# An Antibody Fv Against a Four-Helix Bundle

Our target was a bacterial four-helix bundle protein. The site lay mostly across its helices, with a few loop residues near the N-terminus.

Here is the target: MAAITRFEDILAWQKGRELTQLIYRCSRQDDFARDFALKDQIRRASISITSNIAEGFERDGNKEFVQFLSHAKASCGEVRSQLYVAYDERYLDEPEFEDLQNKCREISRLINGFINYLNKSDFRGRKYIRELREPYMVDSQIC

And here is the starting Fv: VH: QVQLVQSGAEVKKPGASVKVSCKAFGYTSTSSDIHWVRQAPGQGLEWVGWISLSSGFKNYAQKFQGRVTMTRDTSISTAYMELSRLRSDDTAVYYCAREDIVLNAFLIWGQGTMVTVSS VL: DIQMTQSPSSVSASVGDRVTIACRASESMLIIINWYQQRPGKAPQLLIYADDKLQSGVPSRFSGSGSGTDFTLTINSLQPEDFATYYCQQVMINPVTFGGGTKLEIK

The predicted pose of the binder on its target:
Amino acid sequence: MAAITRFEDILAWQKGRELTQLIYRCSRQDDFARDFALKDQIRRASISITSNIAEGFERDGNKEFVQFLSHAKASCGEVRSQLYVAYDERYLDEPEFEDLQNKCREISRLINGFINYLNKSDFRGRKYIRELREPYMVDSQIC
Amino acid sequence: QVQLVQSGAEVKKPGASVKVSCKAFGYTSTSSDIHWVRQAPGQGLEWVGWISLSSGFKNYAQKFQGRVTMTRDTSISTAYMELSRLRSDDTAVYYCAREDIVLNAFLIWGQGTMVTVSS
Amino acid sequence: DIQMTQSPSSVSASVGDRVTIACRASESMLIIINWYQQRPGKAPQLLIYADDKLQSGVPSRFSGSGSGTDFTLTINSLQPEDFATYYCQQVMINPVTFGGGTKLEIK
């Protein structure tokens, strides 16, 4: 009943969506907007974060999901690296730069938590999740 | 270092609205993600939603969608939670909490705001 | 929604005892568990994060463990100050959800 049914409920995806909105907002500003090469690259990388999470979620196996999550994490690293270029060119002030850096780090940690969880599992993705769910066990709770 | 200070207790009648504030103290507090969690008397913790102080991005628990509005004022590093069409079962202590990006956990909590809904 | 089922709902134990609190997630896929201690009249305080990592300043008698859907908080050598309610939490899938709580009473 309370199964995970939508990639929109994944926190990493929601935080990635927030980051993409911020990247579009800051790259729309005068000097940044005129740097077409950097603007194009950073926007593509930010979109790839959420796109890869969503695609991995829709795939039918933990190994495939880990592959797409790894790509999402890499895209997050691209954004974080490209933010240094935007900062060095003075497109971002220090508070903006640090906030965006922190958001990238948070997304990367959330994705990594996903990957680590899936890699610890002996199971084959969503299908196996149903077999793992068990009712509440009373006797094991007596301490 | 970082502290969250909430507005004072509120007493409301059914059908009214309440707006609770959560002021963040500390350096660069506008970069904080603020979560709202409530606790009815003698009950457990229930998540209401979150808002980013820096971007205004927000997400609400489905249970509160349509009744809750979260806003922020970056000039005073303050987040707000407004809950409308109050019912007696909305009586609770409302906490704000800051998510720590390294821990992925709620490390810093406000002191709580008691909201009492009674006729 | 990921439901977090905590057990027992309350427990009485003596100082020096070992207490184990269970937390079970309704889904096994994307769970990282945090644990909070809440003393009467106070806000919750973070105890354990990322399943088994102790928050700074938390005594080593506290430990977290588990995987999949089943997680535990263990208090070795219970102390009088450990009287509180304990909550597990997941944050990976919105809505954020907490267990129902376990009230620890010391006798």
């Amino acid at each position: 009943m309370a199964a995970i049914t939508r990639f929109e409920d994944i926190l990493a995806w929601q935080k990635g969506r927030e980051l993409t909105q911020l990247i579009y907002r800051c790259s729309r500003q005068d000097d940044f907007a005129r740097d077409f090469a950097l603007k194009d690259q950073i926007r593509r990388a930010s979109i790839s974060i959420t796109s890869n999470i969503a695609e991995g979620f829709e795939r039918d196996g933990n190994k495939e999901f880990v592959q797409f999550l790894s790509h999402a994490k890499a895209s997050c690293g691209e954004v974080r690296s490209q933010l240094y270029v935007a900062y060095d060119e003075r497109y971002l002030d220090e508070p903006e730069f640090e906030d965006l850096q922190n958001k990238c780090r948070e997304i990367s940690r959330l994705i990594n938590g996903f990957i680590n969880y899936l890699n610890k599992s002996d199971f084959r993705g969503r299908k196996y999740i149903r077999e793992l769910r068990e009712p509440y066990m009373v006797d094991s709770q007596i301490c | 270092q970082v502290q969250l200070v909430q507005s004072g207790a509120e007493v409301k009648k059914p059908g009214a609205s309440v707006k609770v504030s959560c002021k963040a103290f500390g350096y660069t507090s506008t970069s904080s993600d603020i979560h709202w969690v409530r606790q009815a008397p003698g009950q457990g913790l229930e998540w209401v939603g979150w808002i980013s102080l820096s971007s205004g991005f927000k997400n609400y628990a489905q249970k509160f969608q349509g009744r809750v509005t979260m806003t922020r004022d970056t000039s005073i590093s303050t987040a707000y939670m407004e809950l409308s069409r109050l019912r007696s079962d909305d009586t609770a202590v409302y906490y704000c909490a800051r998510e720590d990006i390294v821990l992925n956990a709620f490390l810093i909590w406000g002191q709580g705001t008691m909201v009492t809904v009674s006729s | 929604d990921i439901q977090m089922t905590q057990s027992p709902s309350s427990v009485s134990a003596s100082v020096g005892d070992r207490v184990t609190i269970a937390c079970r997630a309704s889904e096994s896929m994307l769970i990282i568990i945090n644990w909070y201690q809440q003393r009467p009249g106070k806000a919750p305080q973070l105890l354990i994060y990322a399943d088994d990592k102790l928050q700074s300043g938390v005594p080593s008698r506290f430990s977290g463990s588990g995987s999949g859907t089943d997680f535990t908080l263990t208090i070795n050598s219970l102390q009088p100050e450990d009287f509180a309610t304990y909550y597990c939490q997941q944050v990976m899938i919105n809505p954020v959800t907490f267990g129902g709580g376990t009230k620890l009473e010391i006798k």

Every structure and binding effect I describe was computed, not measured. Numbering runs sequentially along each chain, and binder residues are marked VH or VL. Each mutant was compared with its parent, the best design up to that point.

## The outer loops

Let's begin with VH S52D and N59D in CDR-H2, together with VL E27Q in CDR-L1. Predicted binding after these substitutions was weaker. In the parent, VH S52 hydrogen-bonded to target E18, VH N59 grazed Q14, and VL E27 bonded to the backbone of A3. The mutant had no reliable pose. An aspartate beside E18 may have been repelled, but I couldn't separate the three changes.

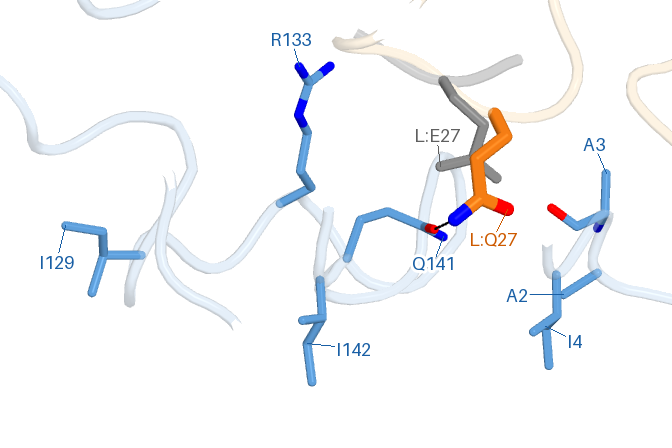
VL E27Q near target A3 and I4, with the old side chain gray, the new one orange and target residues blue. Only one of the repeated predictions is pictured each time, with dashes for its possible hydrogen bonds; the text goes by what most predictions agree on, which may be fewer bonds.

Next came VH S55W with VL S28D and M29Y, and here the call was that modelled binding went far down. VH S55 had fitted against target E18 and L22, while both VL residues had hydrogen-bonded to Y117. Added bulk or charge could have disturbed either patch, though no dependable pose showed which.

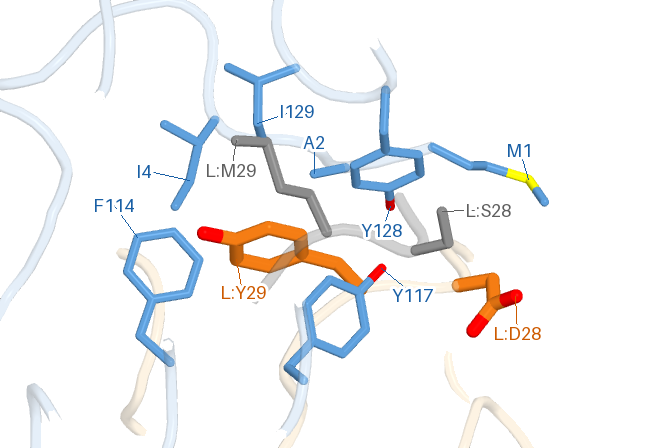
VL M29Y and S28D near target F114, Y117 and I129.

For VH S31R, in CDR-H1, the computed change in binding was essentially none. Serine had skimmed target D99, and arginine only skimmed E98, D99 and N102. The pose shifted, gaining a backbone hydrogen bond to target A3 but losing contacts that included the salt bridge from VH D33 to K103. The parent stayed.

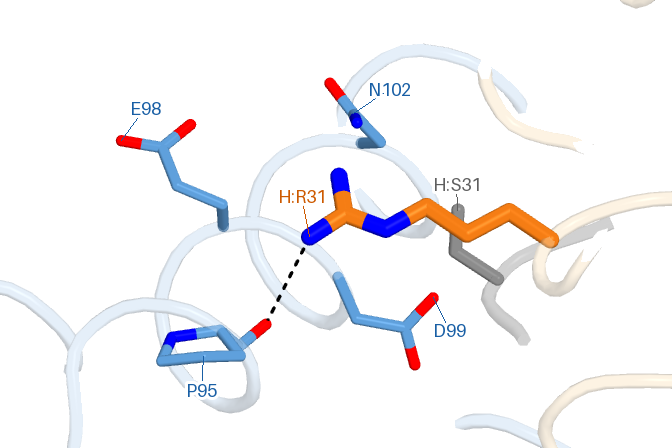
VH S31R near target E98, D99 and N102.

## CDR-L3 and the target's N-terminal segment

I'd call VL I93K a heavy loser for predicted binding. Isoleucine had rested against target I4, D9 and I10. Lysine gave no trustworthy pose, and I suspect this largely nonpolar patch suited a charge poorly, even with D9 nearby.

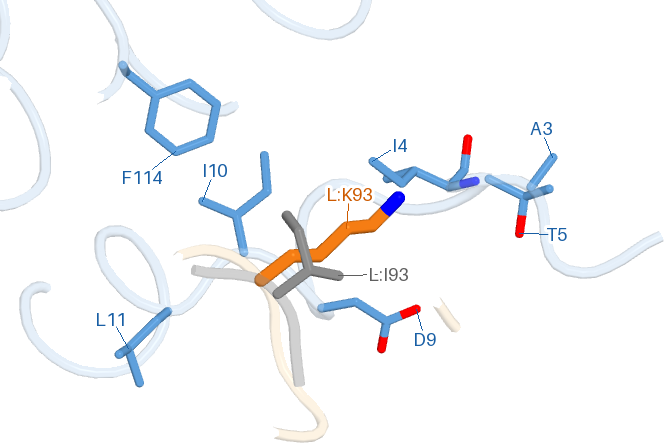
VL I93K, laid onto the parent's pose, near target I4, D9 and I10.

Next door, VL N94T yielded a much tighter binder in the prediction. Both residues made a backbone hydrogen bond with target D9 and also bonded to Q14, but threonine added a side-chain bond to the D9 backbone. Meanwhile, VH W50, F57 and N59 gained contacts with Q14, perhaps because the shorter side chain left room. This mutant became the parent.

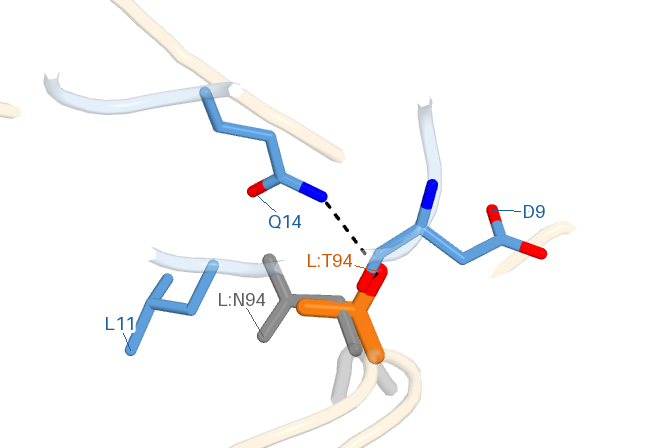
VL N94T near target D9, L11 and Q14.

## CDR-H2 and the light-chain loops

With VH S52Y, a great deal of predicted affinity was lost. Serine had hydrogen-bonded to target E18 and K103. Tyrosine lay against both, and against L22, but made neither bond. This spot apparently needed a small hydroxyl-bearing residue between the two charges.

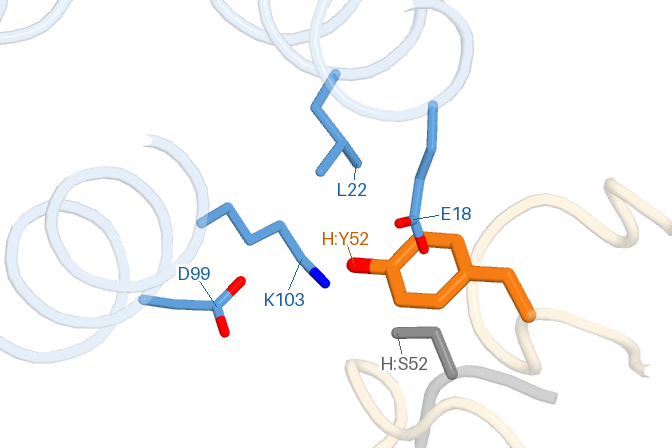
VH S52Y near target E18, L22 and K103.

Modelled binding after VL I93P was far weaker. No reliable pose emerged once the isoleucine against target I4, D9 and I10 was replaced. Proline may also have strained a stretch where both neighbours, VL M92 and T94, paired with the target backbone.

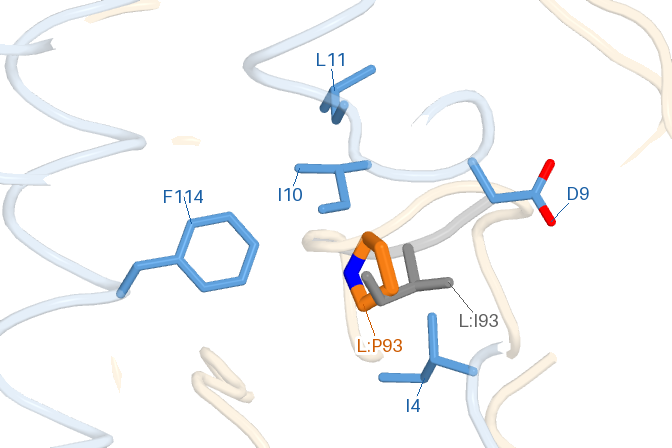
VL I93P, laid onto the parent's pose, near target I4, D9 and I10.

The call for VL S28R was that expected binding stayed flat. Arginine reached target F123, with no evident benefit. The hydrogen bond to target Y117 survived, as it came from the binder's backbone. Serine was retained.

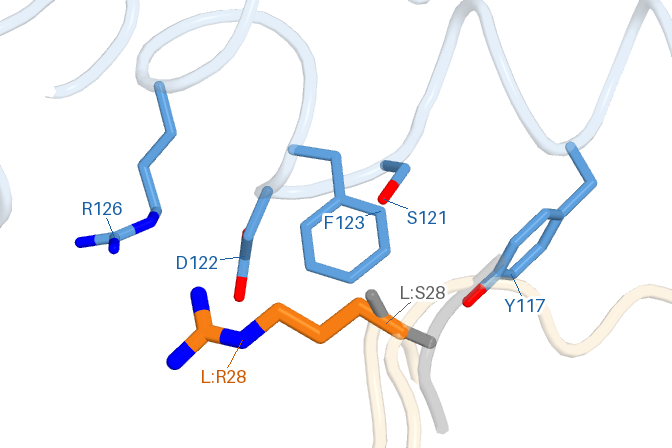
VL S28R near target Y117 and F123.

## CDR-H3 and CDR-L1

For VH I101Y, in CDR-H3, the computed change in binding was an increase. Isoleucine had touched target N102 and E106, whereas tyrosine leaned only on E106, so the contacts didn't explain the gain. The tyrosine was carried forward.

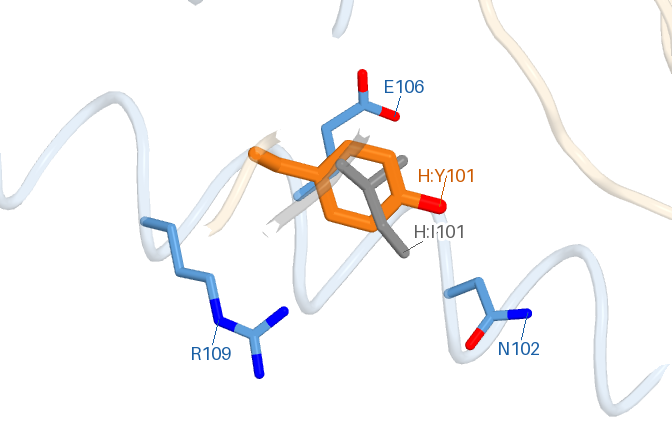
VH I101Y near target N102, E106 and R109.

Now take VH E99L and N104I with VL M29F. I'd call this trio a predicted winner, and it became the parent. VH E99L gave up a salt bridge to target K15 but removed a negative charge near E106. VH I104 settled onto target L110, which asparagine had only brushed. VL M29 had no stable contact by then, whereas phenylalanine nestled among target T5, I10, F57, F65 and F114. VH Y101 also picked up K15 and L110. Better hydrophobic packing plausibly helped, but the credit belonged to the set.

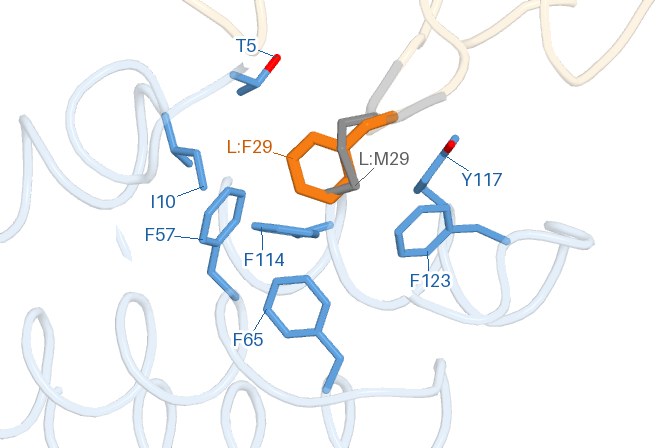
VL M29F near target I10, F57, F65 and F114.

VH Y101R, applied to this parent, yielded a looser modelled binder. Arginine formed a salt bridge with target E106 but gave up the tyrosine's contacts with K15 and L110. The ring's broad surface seemed to be worth more than the charge pair.

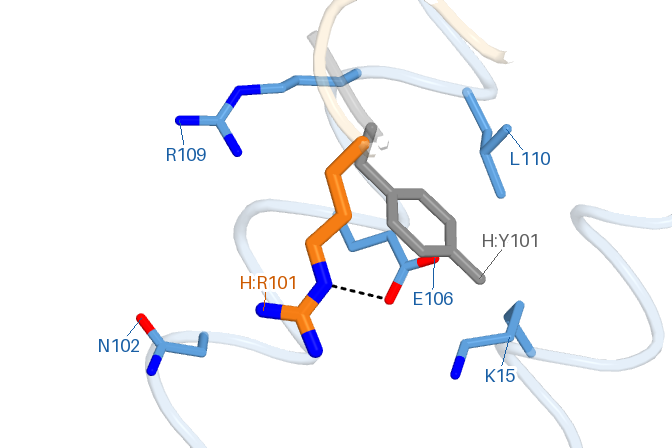
VH Y101R near target K15, E106 and L110.

## Around the target helix bearing Q14 and E18

With VH S55A, predicted affinity was neither gained nor lost. Alanine still fitted against target E18 and L22, so the serine's hydrogen bond to E18 looked dispensable.

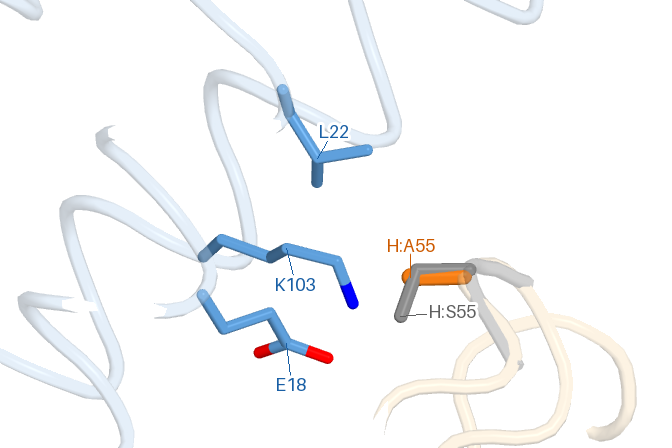
VH S55A near target E18 and L22.

Computed binding after VH F57Y was about the same. Either ring lay across target Q14, R17, E18 and Q21, and the hydroxyl added no new bond. Neither this substitution nor the alanine was kept.

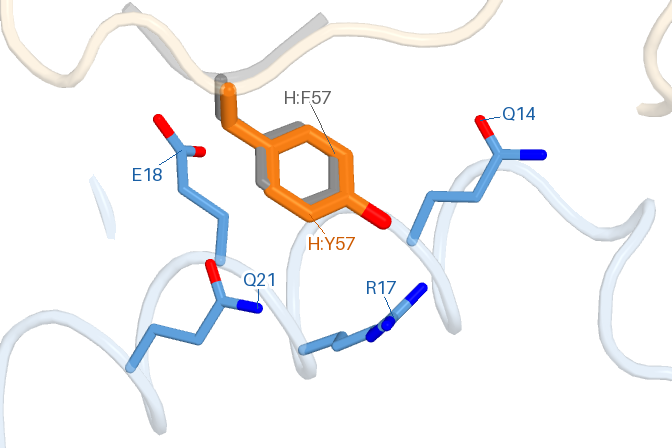
VH F57Y near target Q14, R17, E18 and Q21.

For VH W50E and Y101K with VL I31V, the call was that predicted binding fell sharply. VH W50 had covered target L11 and K15 and hydrogen-bonded to Q14; glutamate offered just a salt bridge to K15. Lysine kept only the E106 contact, and VL position 31 grazed Y117 either way. Trading two aromatic surfaces for charges was the likely cost.

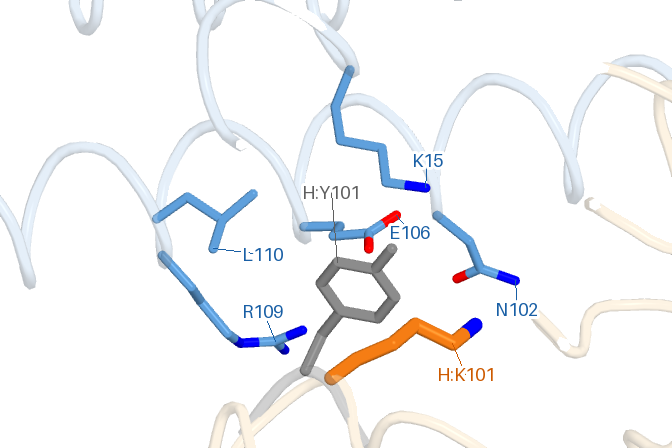
VH Y101K near target K15, E106 and L110.

For VH W50V and Y101H with VL T94S, the modelled change in binding was a decrease. Valine made no lasting contact, histidine held target E106 and L110 but not K15, and serine kept the backbone bond to D9 while losing the bond to Q14. Any of these losses could have contributed.

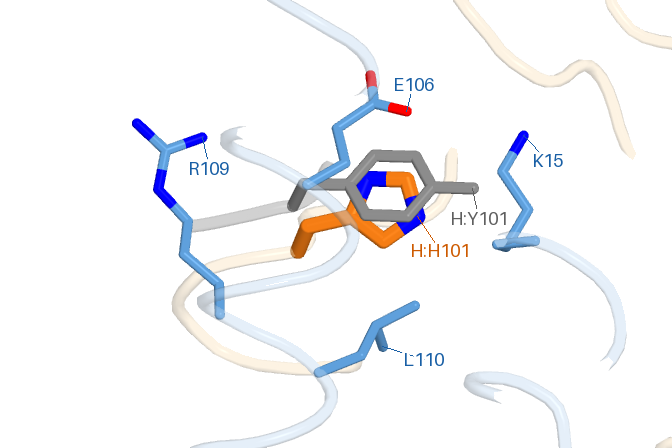
VH Y101H near target K15, E106 and L110.

## CDR-H1 and CDR-L1

I'd call VH S31I neutral for predicted binding. Isoleucine rested on target N102, where serine had only skimmed D99, N102 and E106. As with arginine earlier, this peripheral position seemed to matter little.

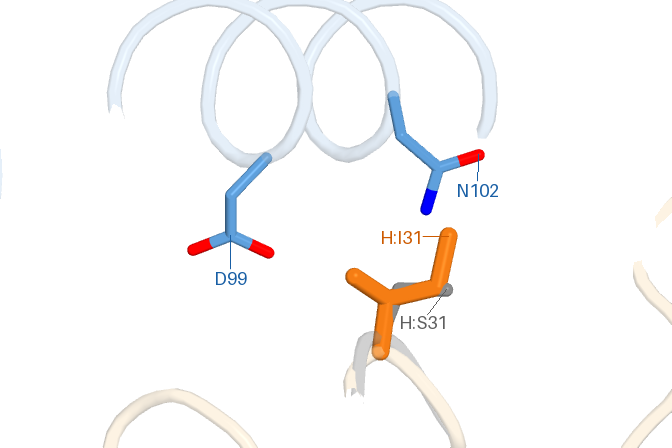
VH S31I near target D99 and N102.

VL E27Y, F29W and L30V together yielded a binder predicted to be roughly equivalent to the parent. Tyrosine lost the hydrogen bond to target T5, tryptophan kept only target F57 and F65, and valine gave up the leucine's hold on F114 and Y117. VL S28 gained contact with F123, which hardly explained why those losses were tolerated. The parent stayed.

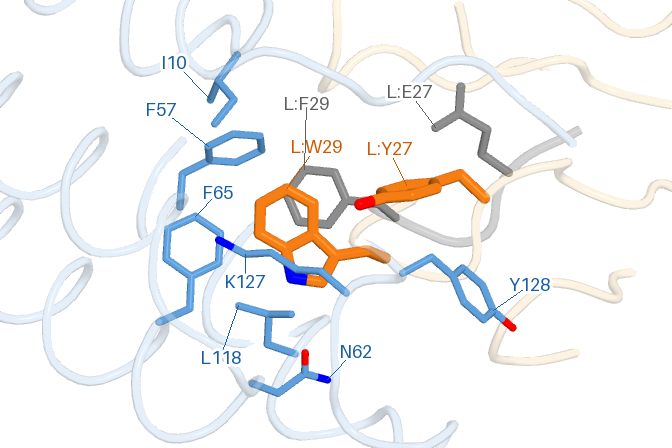
VL F29W and E27Y near target I10, F57 and F65.

## What this target wants

The best design carried VH E99L, I101Y and N104I with VL M29F and N94T, and was predicted to bind far better than the start.

Here is its sequence: VH: QVQLVQSGAEVKKPGASVKVSCKAFGYTSTSSDIHWVRQAPGQGLEWVGWISLSSGFKNYAQKFQGRVTMTRDTSISTAYMELSRLRSDDTAVYYCARLDYVLIAFLIWGQGTMVTVSS VL: DIQMTQSPSSVSASVGDRVTIACRASESFLIIINWYQQRPGKAPQLLIYADDKLQSGVPSRFSGSGSGTDFTLTINSLQPEDFATYYCQQVMITPVTFGGGTKLEIK

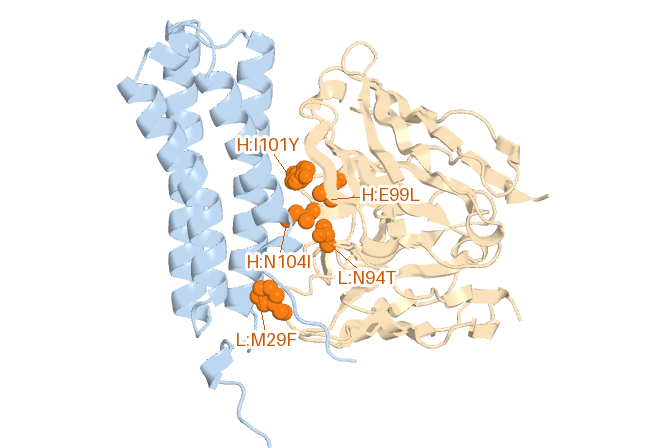
The whole final complex, with the target pale blue, the binder pale orange and side chains that differ from the start as orange spheres.

So what should you take away? On VL, the predictions favored isoleucine at 93 against target I10 and threonine at 94 beside D9 and Q14, with the backbone pairing intact. On VH, they favored a small serine at 52 between target E18 and K103, and tyrosine at 101 across K15, E106 and L110. They also favored hydrophobic VH L99, VH I104 and VL F29 as a group, while support for VH W50 came only from combined substitutions.

VH 31, 55 and 57 tolerated the single substitutions tried, as did VL 28. What the predictions advised against was lysine or proline at VL 93, a bulky ring at VH 52, and giving up aromatic packing for a salt bridge.